How does a small helical protein cover a surface where charged and oily groups lie side by side? This site on a response regulator sets a cluster of carboxylates and a lysine among methionine, phenylalanine and proline side chains. Covering it displaces water, which is generally favorable for nonpolar groups and costly for charges left without partners.

Target sequence: MSKILLAEDDEMMRTFLAASLKRAGHDVQDFEDGETALNALEREVFDLLLTDIVMPGIDGIELARRGAELDPAMKIVFITGFAAVALASGTPTPAGAKILSKPFHLRELVEEVDRVIAA

Starting minibinder: SPEEERDRENALELIHMVKSFIKDYRYYKGTATKEAVDELFKKLIEFIDTYDLSSKSKAIVLERLYSSLKKAGVKLSPKTFKRLLDLIDYYSQ

In silico complex, binder last:
Amino acid sequence: MSKILLAEDDEMMRTFLAASLKRAGHDVQDFEDGETALNALEREVFDLLLTDIVMPGIDGIELARRGAELDPAMKIVFITGFAAVALASGTPTPAGAKILSKPFHLRELVEEVDRVIAA
Amino acid sequence: SPEEERDRENALELIHMVKSFIKDYRYYKGTATKEAVDELFKKLIEFIDTYDLSSKSKAIVLERLYSSLKKAGVKLSPKTFKRLLDLIDYYSQ
């Protein structure tokens, strides 16, 4: 069991992702935007930040950057359809952060999260 | 029935995946090449085709993708566009 912060602005997608991770035995706190997610990172310790890159307001890269400043040991997984473009954008990402490329089955999400946490 | 309920839930998952892809396209379209955009949607089309869904649900999701691409102004290669239309026709029978 690990404590996961999930940041995803689409309510239904957020529900599907959270339910799959909870079924796998994780403690999930989910948030609809980067600002509320950042507030939670400032108040609690999480094992993993799982975030969509593209979100209104604070995006997932900025959220992860701020999160890594707060807790360098926290694992980070980004969700994106444009992994190569996101990496080449010139915005620094925290060292060791992983990318889950869209599209994915929910099983693939859970497997990647478990792999990252176990590492 | 459990099978129908699971089919509806799976279809809903993919409808929101389509929405998520359009969001990424809008954000990255000024940076991504035409080839990267085409490959992105080609992967989504094939993902829908192989997903555990009824033919009716695949047609619904693919038609949603088609309308979303048109609304967002996404330009696909002739080959990728033909593949999408062929699949819509196939699953609508």

All structures here are models of the target and binder together, and all binding outcomes are predictions from them, not measurements.

Q: What happens when the binder's first helix takes the mutation K23Y?

A: The predicted effect is negative, so the starting design stays. Binder Lys23 forms salt bridges with target Asp9 and Asp52 and a hydrogen bond to the backbone of Val54. Tyrosine keeps only the packing against Val54, probably leaving the acidic cluster short of a countercharge.

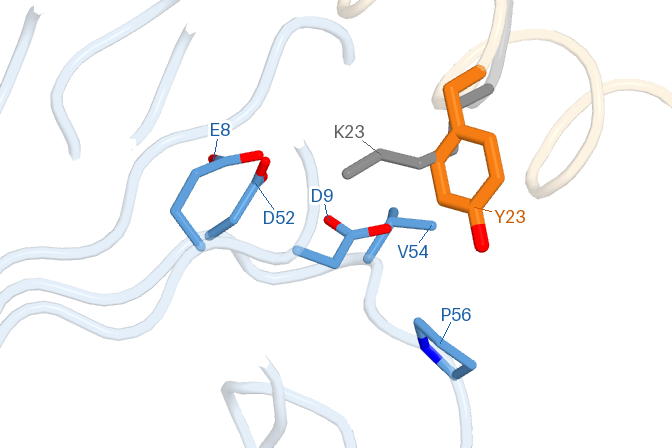
K23Y beside target Glu8, Asp9, Asp52 and Val54, with the old side chain gray, the new one orange and the target's residues blue. These views use one predicted model apiece and draw its polar contacts as dashes; the text counts only contacts that most of the models share.

Q: How does F47Y, in the second helix, compare with the start?

A: It underperforms in silico. Binder Phe47 lies against target Pro103, Phe104 and His105. Tyrosine adds hydrogen bonds to the backbone of the last two but stops packing against His105, apparently a poor exchange.

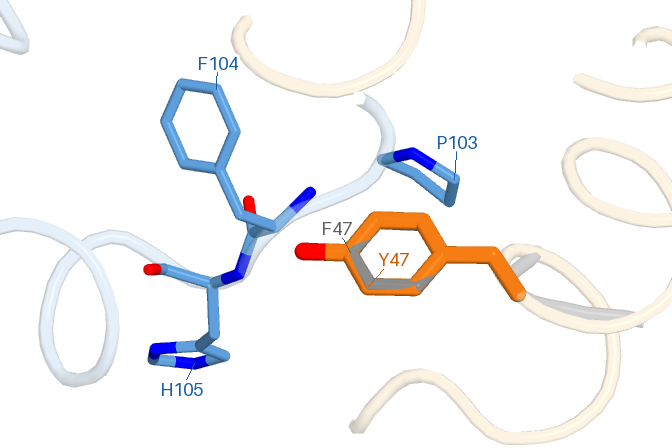
F47Y with target Pro103, Phe104 and His105.

Q: What about a different ring there, F47H?

A: The mutant is about level with the start and is not kept. Histidine rests on the same target loop residues as phenylalanine, and binder Lys43 now reaches target Pro103. A smaller, more polar ring seems acceptable when it preserves this packing.

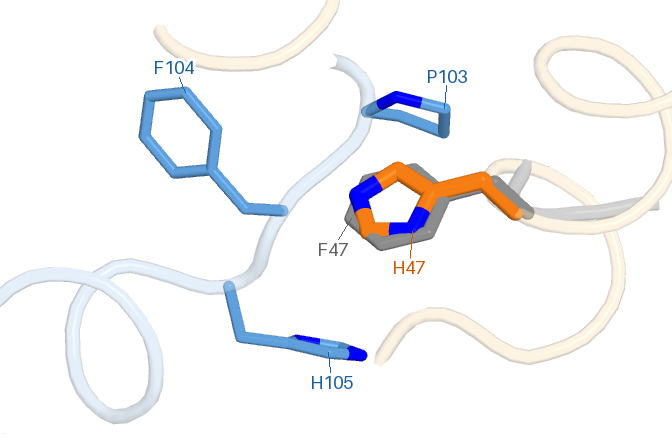
F47H beside target Pro103, Phe104 and His105.

Q: And if F47Q replaces the ring with an amide?

A: This is inferior by the score. Glutamine hydrogen-bonds to the backbone of target Phe104 but loses His105, while several contacts shift elsewhere. As with tyrosine, a backbone hydrogen bond does not appear to repay lost packing.

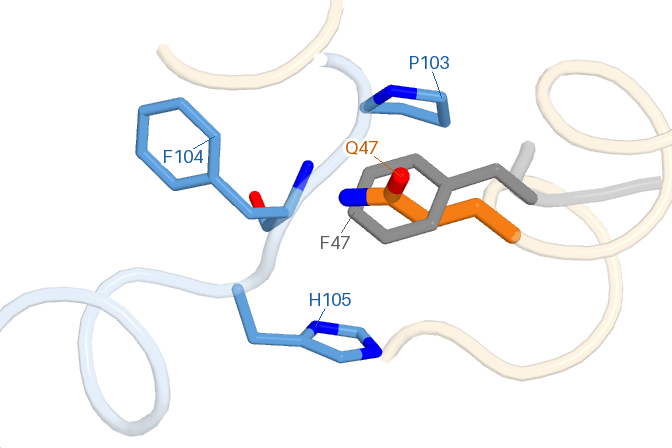
F47Q and the target's Pro103, Phe104 and His105.

Q: How does E13P in the first helix fare together with F47I?

A: The pair underperforms in silico. Binder Pro13 keeps target Phe16 and adds Leu106, while binder Ile47 touches only target Pro103. Hydrogen bonds to target Asp10 and Asp59 also disappear. Proline may strain the helix and isoleucine may cover too little of the loop, but their effects cannot be separated.

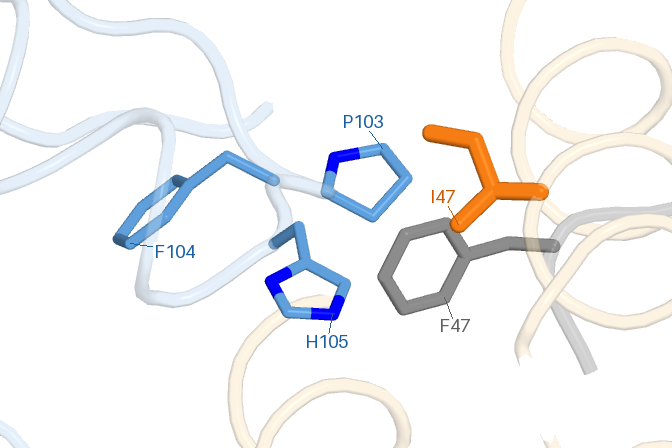
F47I with target Pro103, Phe104 and His105.

Q: What does Y27K do, late in the first helix?

A: It outperforms the start in silico and becomes the best design so far. Lysine keeps the tyrosine's contact with target Val54 but loses its hydrogen bond to Asp59, and packing rearranges elsewhere. These contacts do not clearly explain the gain, though a positive charge may suit the acidic neighborhood.

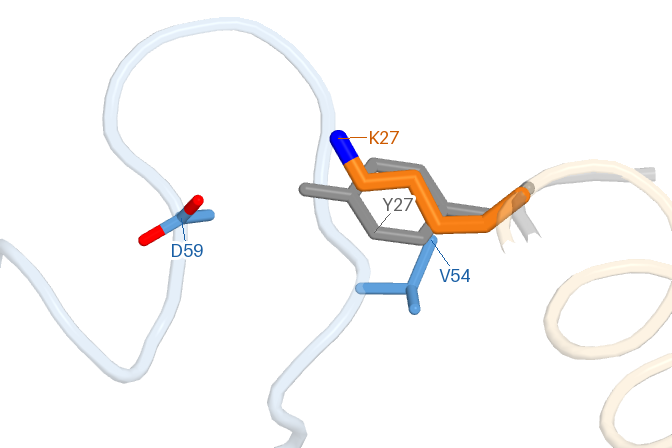
Y27K beside target Val54 and Asp59.

Q: With binder Lys27 in place, what comes of adding E13I and A36Q, one in each of the first two helices?

A: The predicted effect is positive, and both are carried forward. Binder Ile13 meets target Phe16 as glutamate did, but offers the ring a wholly nonpolar side chain. Binder Gln36 grazes target Phe82, Ala84 and Val85, where alanine made no lasting contact. Either mutation, or both, could be responsible.

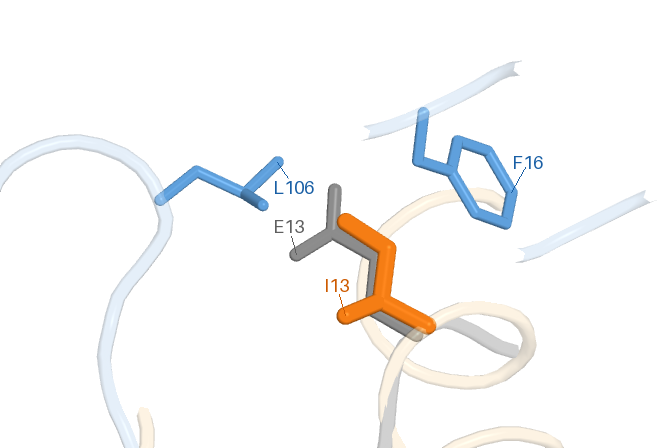
E13I with target Phe16 and Leu106.

Q: How does this design respond to K23L?

A: The mutant is inferior by the score. Binder Lys23 here pairs with target Glu8, Asp9 and Asp52, whereas leucine only brushes Asp9 and Val54. A new salt bridge from binder Lys27 to target Asp59 does not make up the difference. Both uncharged replacements point to a need for positive charge at position 23.

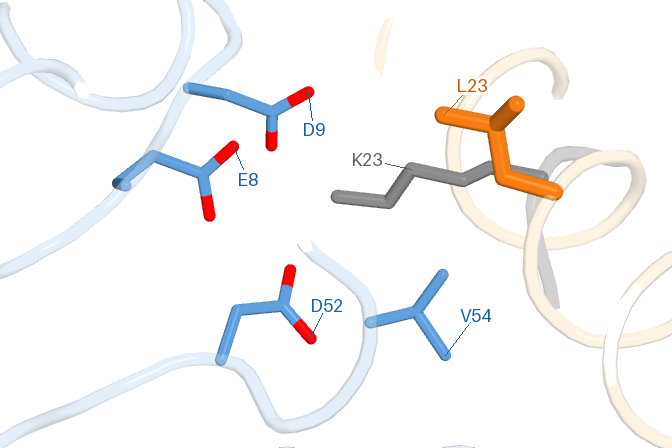
K23L among target Glu8, Asp9, Asp52 and Val54.

Q: What is the effect of H16Q in the first helix?

A: Its predicted effect is negative. Binder His16 hydrogen-bonds to target Asp10 and sits against Asp10 and Met12. Glutamine touches Met12 and Phe16 instead. Although it too can donate a hydrogen bond, it leaves Asp10 behind, which is the likely cost.

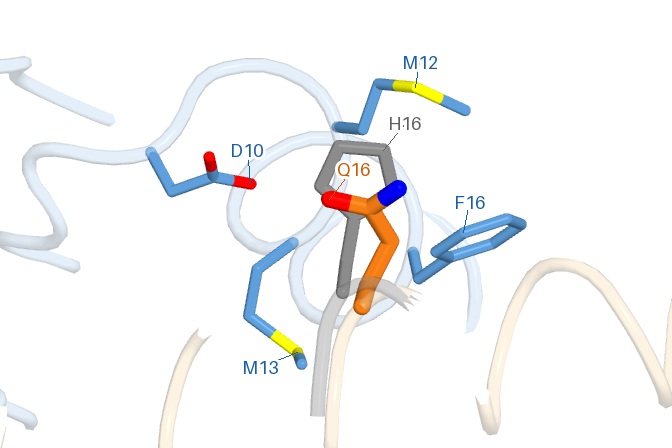
H16Q with target Asp10, Met12, Met13 and Phe16.

Q: Two turns along the same helix, how does D24H fare?

A: It underperforms in silico by a wide margin. Binder Asp24 forms a salt bridge with target Lys102 and a hydrogen bond to the backbone of Gly81. Histidine gives up both and bonds to target Asp52 and Thr80. Close approaches between like charges vanish too, so the aspartate's partnerships seem to outweigh that repulsion.

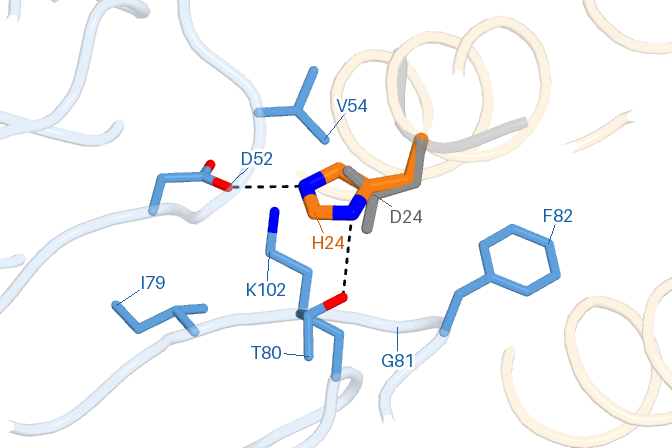
D24H amid target Asp52, Val54, Thr80, Gly81, Phe82 and Lys102.

Q: What follows from F21L, in the middle of the first helix?

A: The mutant is superior by the score and becomes the best design so far. Leucine touches target Lys102 and Pro103, just as phenylalanine did. Binder Met17, Val37 and Leu44 gain contacts with target Phe104, Phe82 and Pro103, respectively, although the salt bridge to target Glu8 is lost. The smaller side chain may let its neighbors settle closer.

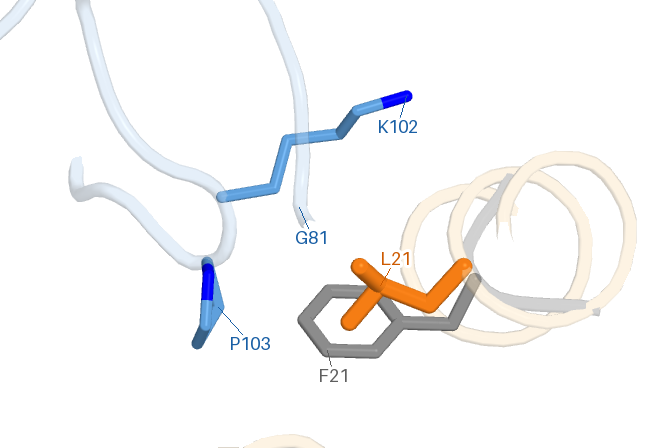
F21L beside target Gly81, Lys102 and Pro103.

Q: In the loop after the first helix, what does A32V do?

A: The predicted effect is neutral, so alanine stays. Valine keeps the contact with target Phe82 and adds Val85, but the extra contact brings no evident benefit.

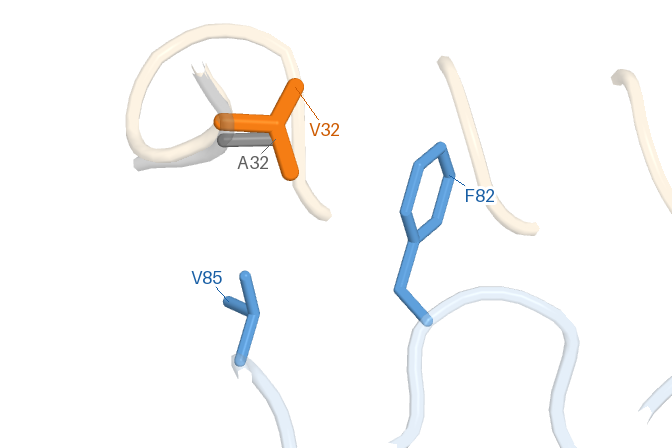
A32V with target Phe82 and Val85.

Q: How does L12M, early in the first helix, compare?

A: It roughly ties with the best design so far and is not adopted. Both side chains lean on target Phe16, suggesting that either nonpolar residue can do this job.

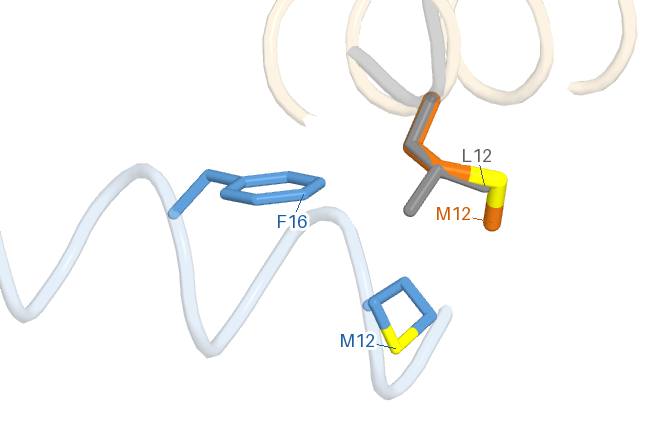
L12M beside the target's Met12 and Phe16.

Q: What if A32W in the loop accompanies F47S in the second helix?

A: The predicted effect is strongly negative. Binder Trp32, for all its bulk, touches only target Phe82, while binder Ser47 loses target Phe104 and His105 and scarcely reaches Pro103. The lost packing fits the earlier results at position 47, but the tryptophan may share the blame.

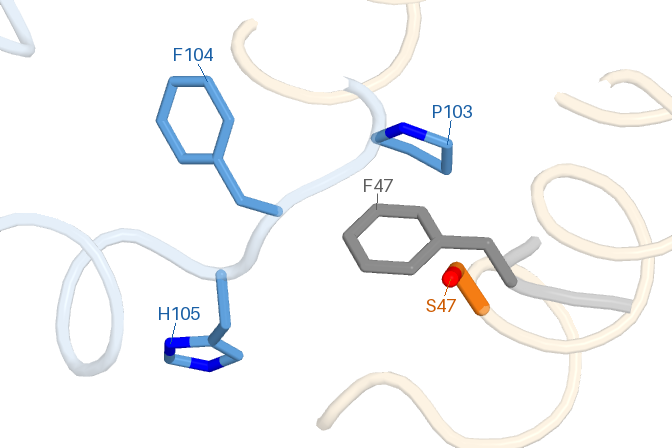
F47S with target Pro103, Phe104 and His105.

Q: How does A32Y fare as a single mutation?

A: By the score, it is inferior. Tyrosine still meets target Phe82, but binder Val37 loses that contact as binder Tyr25 gains it. Since valine is tolerated at position 32, a large ring may be what unsettles the local packing.

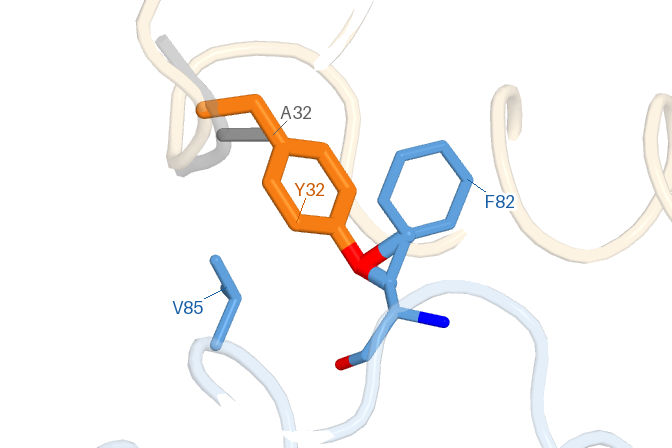
A32Y beside target Phe82 and Val85.

Q: Back in the first helix, what does S20D bring?

A: It underperforms in silico, and serine is retained. Binder Ser20 hydrogen-bonds to target Lys102. Aspartate turns this into a salt bridge but sits close to target Glu8, Asp9 and Asp52, whose repulsion probably outweighs the attraction.

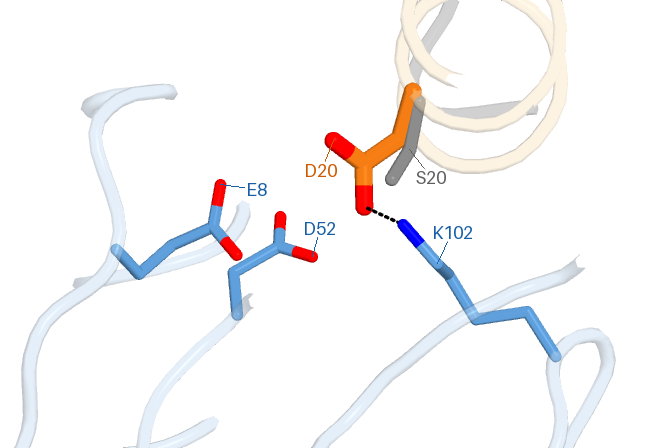
S20D with target Glu8, Asp52 and Lys102.

The best design overall carries E13I, F21L, Y27K and A36Q. It far outperforms the start in silico, and its interface is predicted with confidence.

Final sequence: SPEEERDRENALILIHMVKSLIKDYRKYKGTATKEQVDELFKKLIEFIDTYDLSSKSKAIVLERLYSSLKKAGVKLSPKTFKRLLDLIDYYSQ

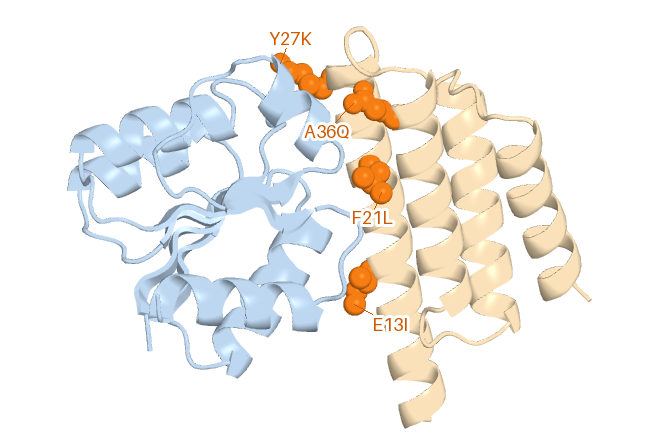
The whole final complex, with the target pale blue, the binder pale orange and the side chains that differ from the start as orange spheres.

Against this target, the predictions favor a helix that matches the charged center residue by residue. Binder Lys23 faces target Asp9 and Asp52, binder Asp24 and a neutral Ser20 engage target Lys102, and binder His16 and Lys19 hold target Asp10. Nearby, lysine is preferred to tyrosine at binder position 27.

Around that center, they favor well-fitted packing. Nonpolar binder residues at 12 and 13 cover target Phe16, though Ile13 is supported only together with Gln36. Leucine at 21 suits target Lys102 and Pro103, alanine or valine at 32 suits target Phe82, and phenylalanine or histidine at 47 spans target Pro103 to His105. On the binder, the predictions argue against removing the charge at 23 or 24, adding an acid at 20, and placing glutamine at 16, a bulky ring at 32, or anything at 47 that gives up packing against target His105.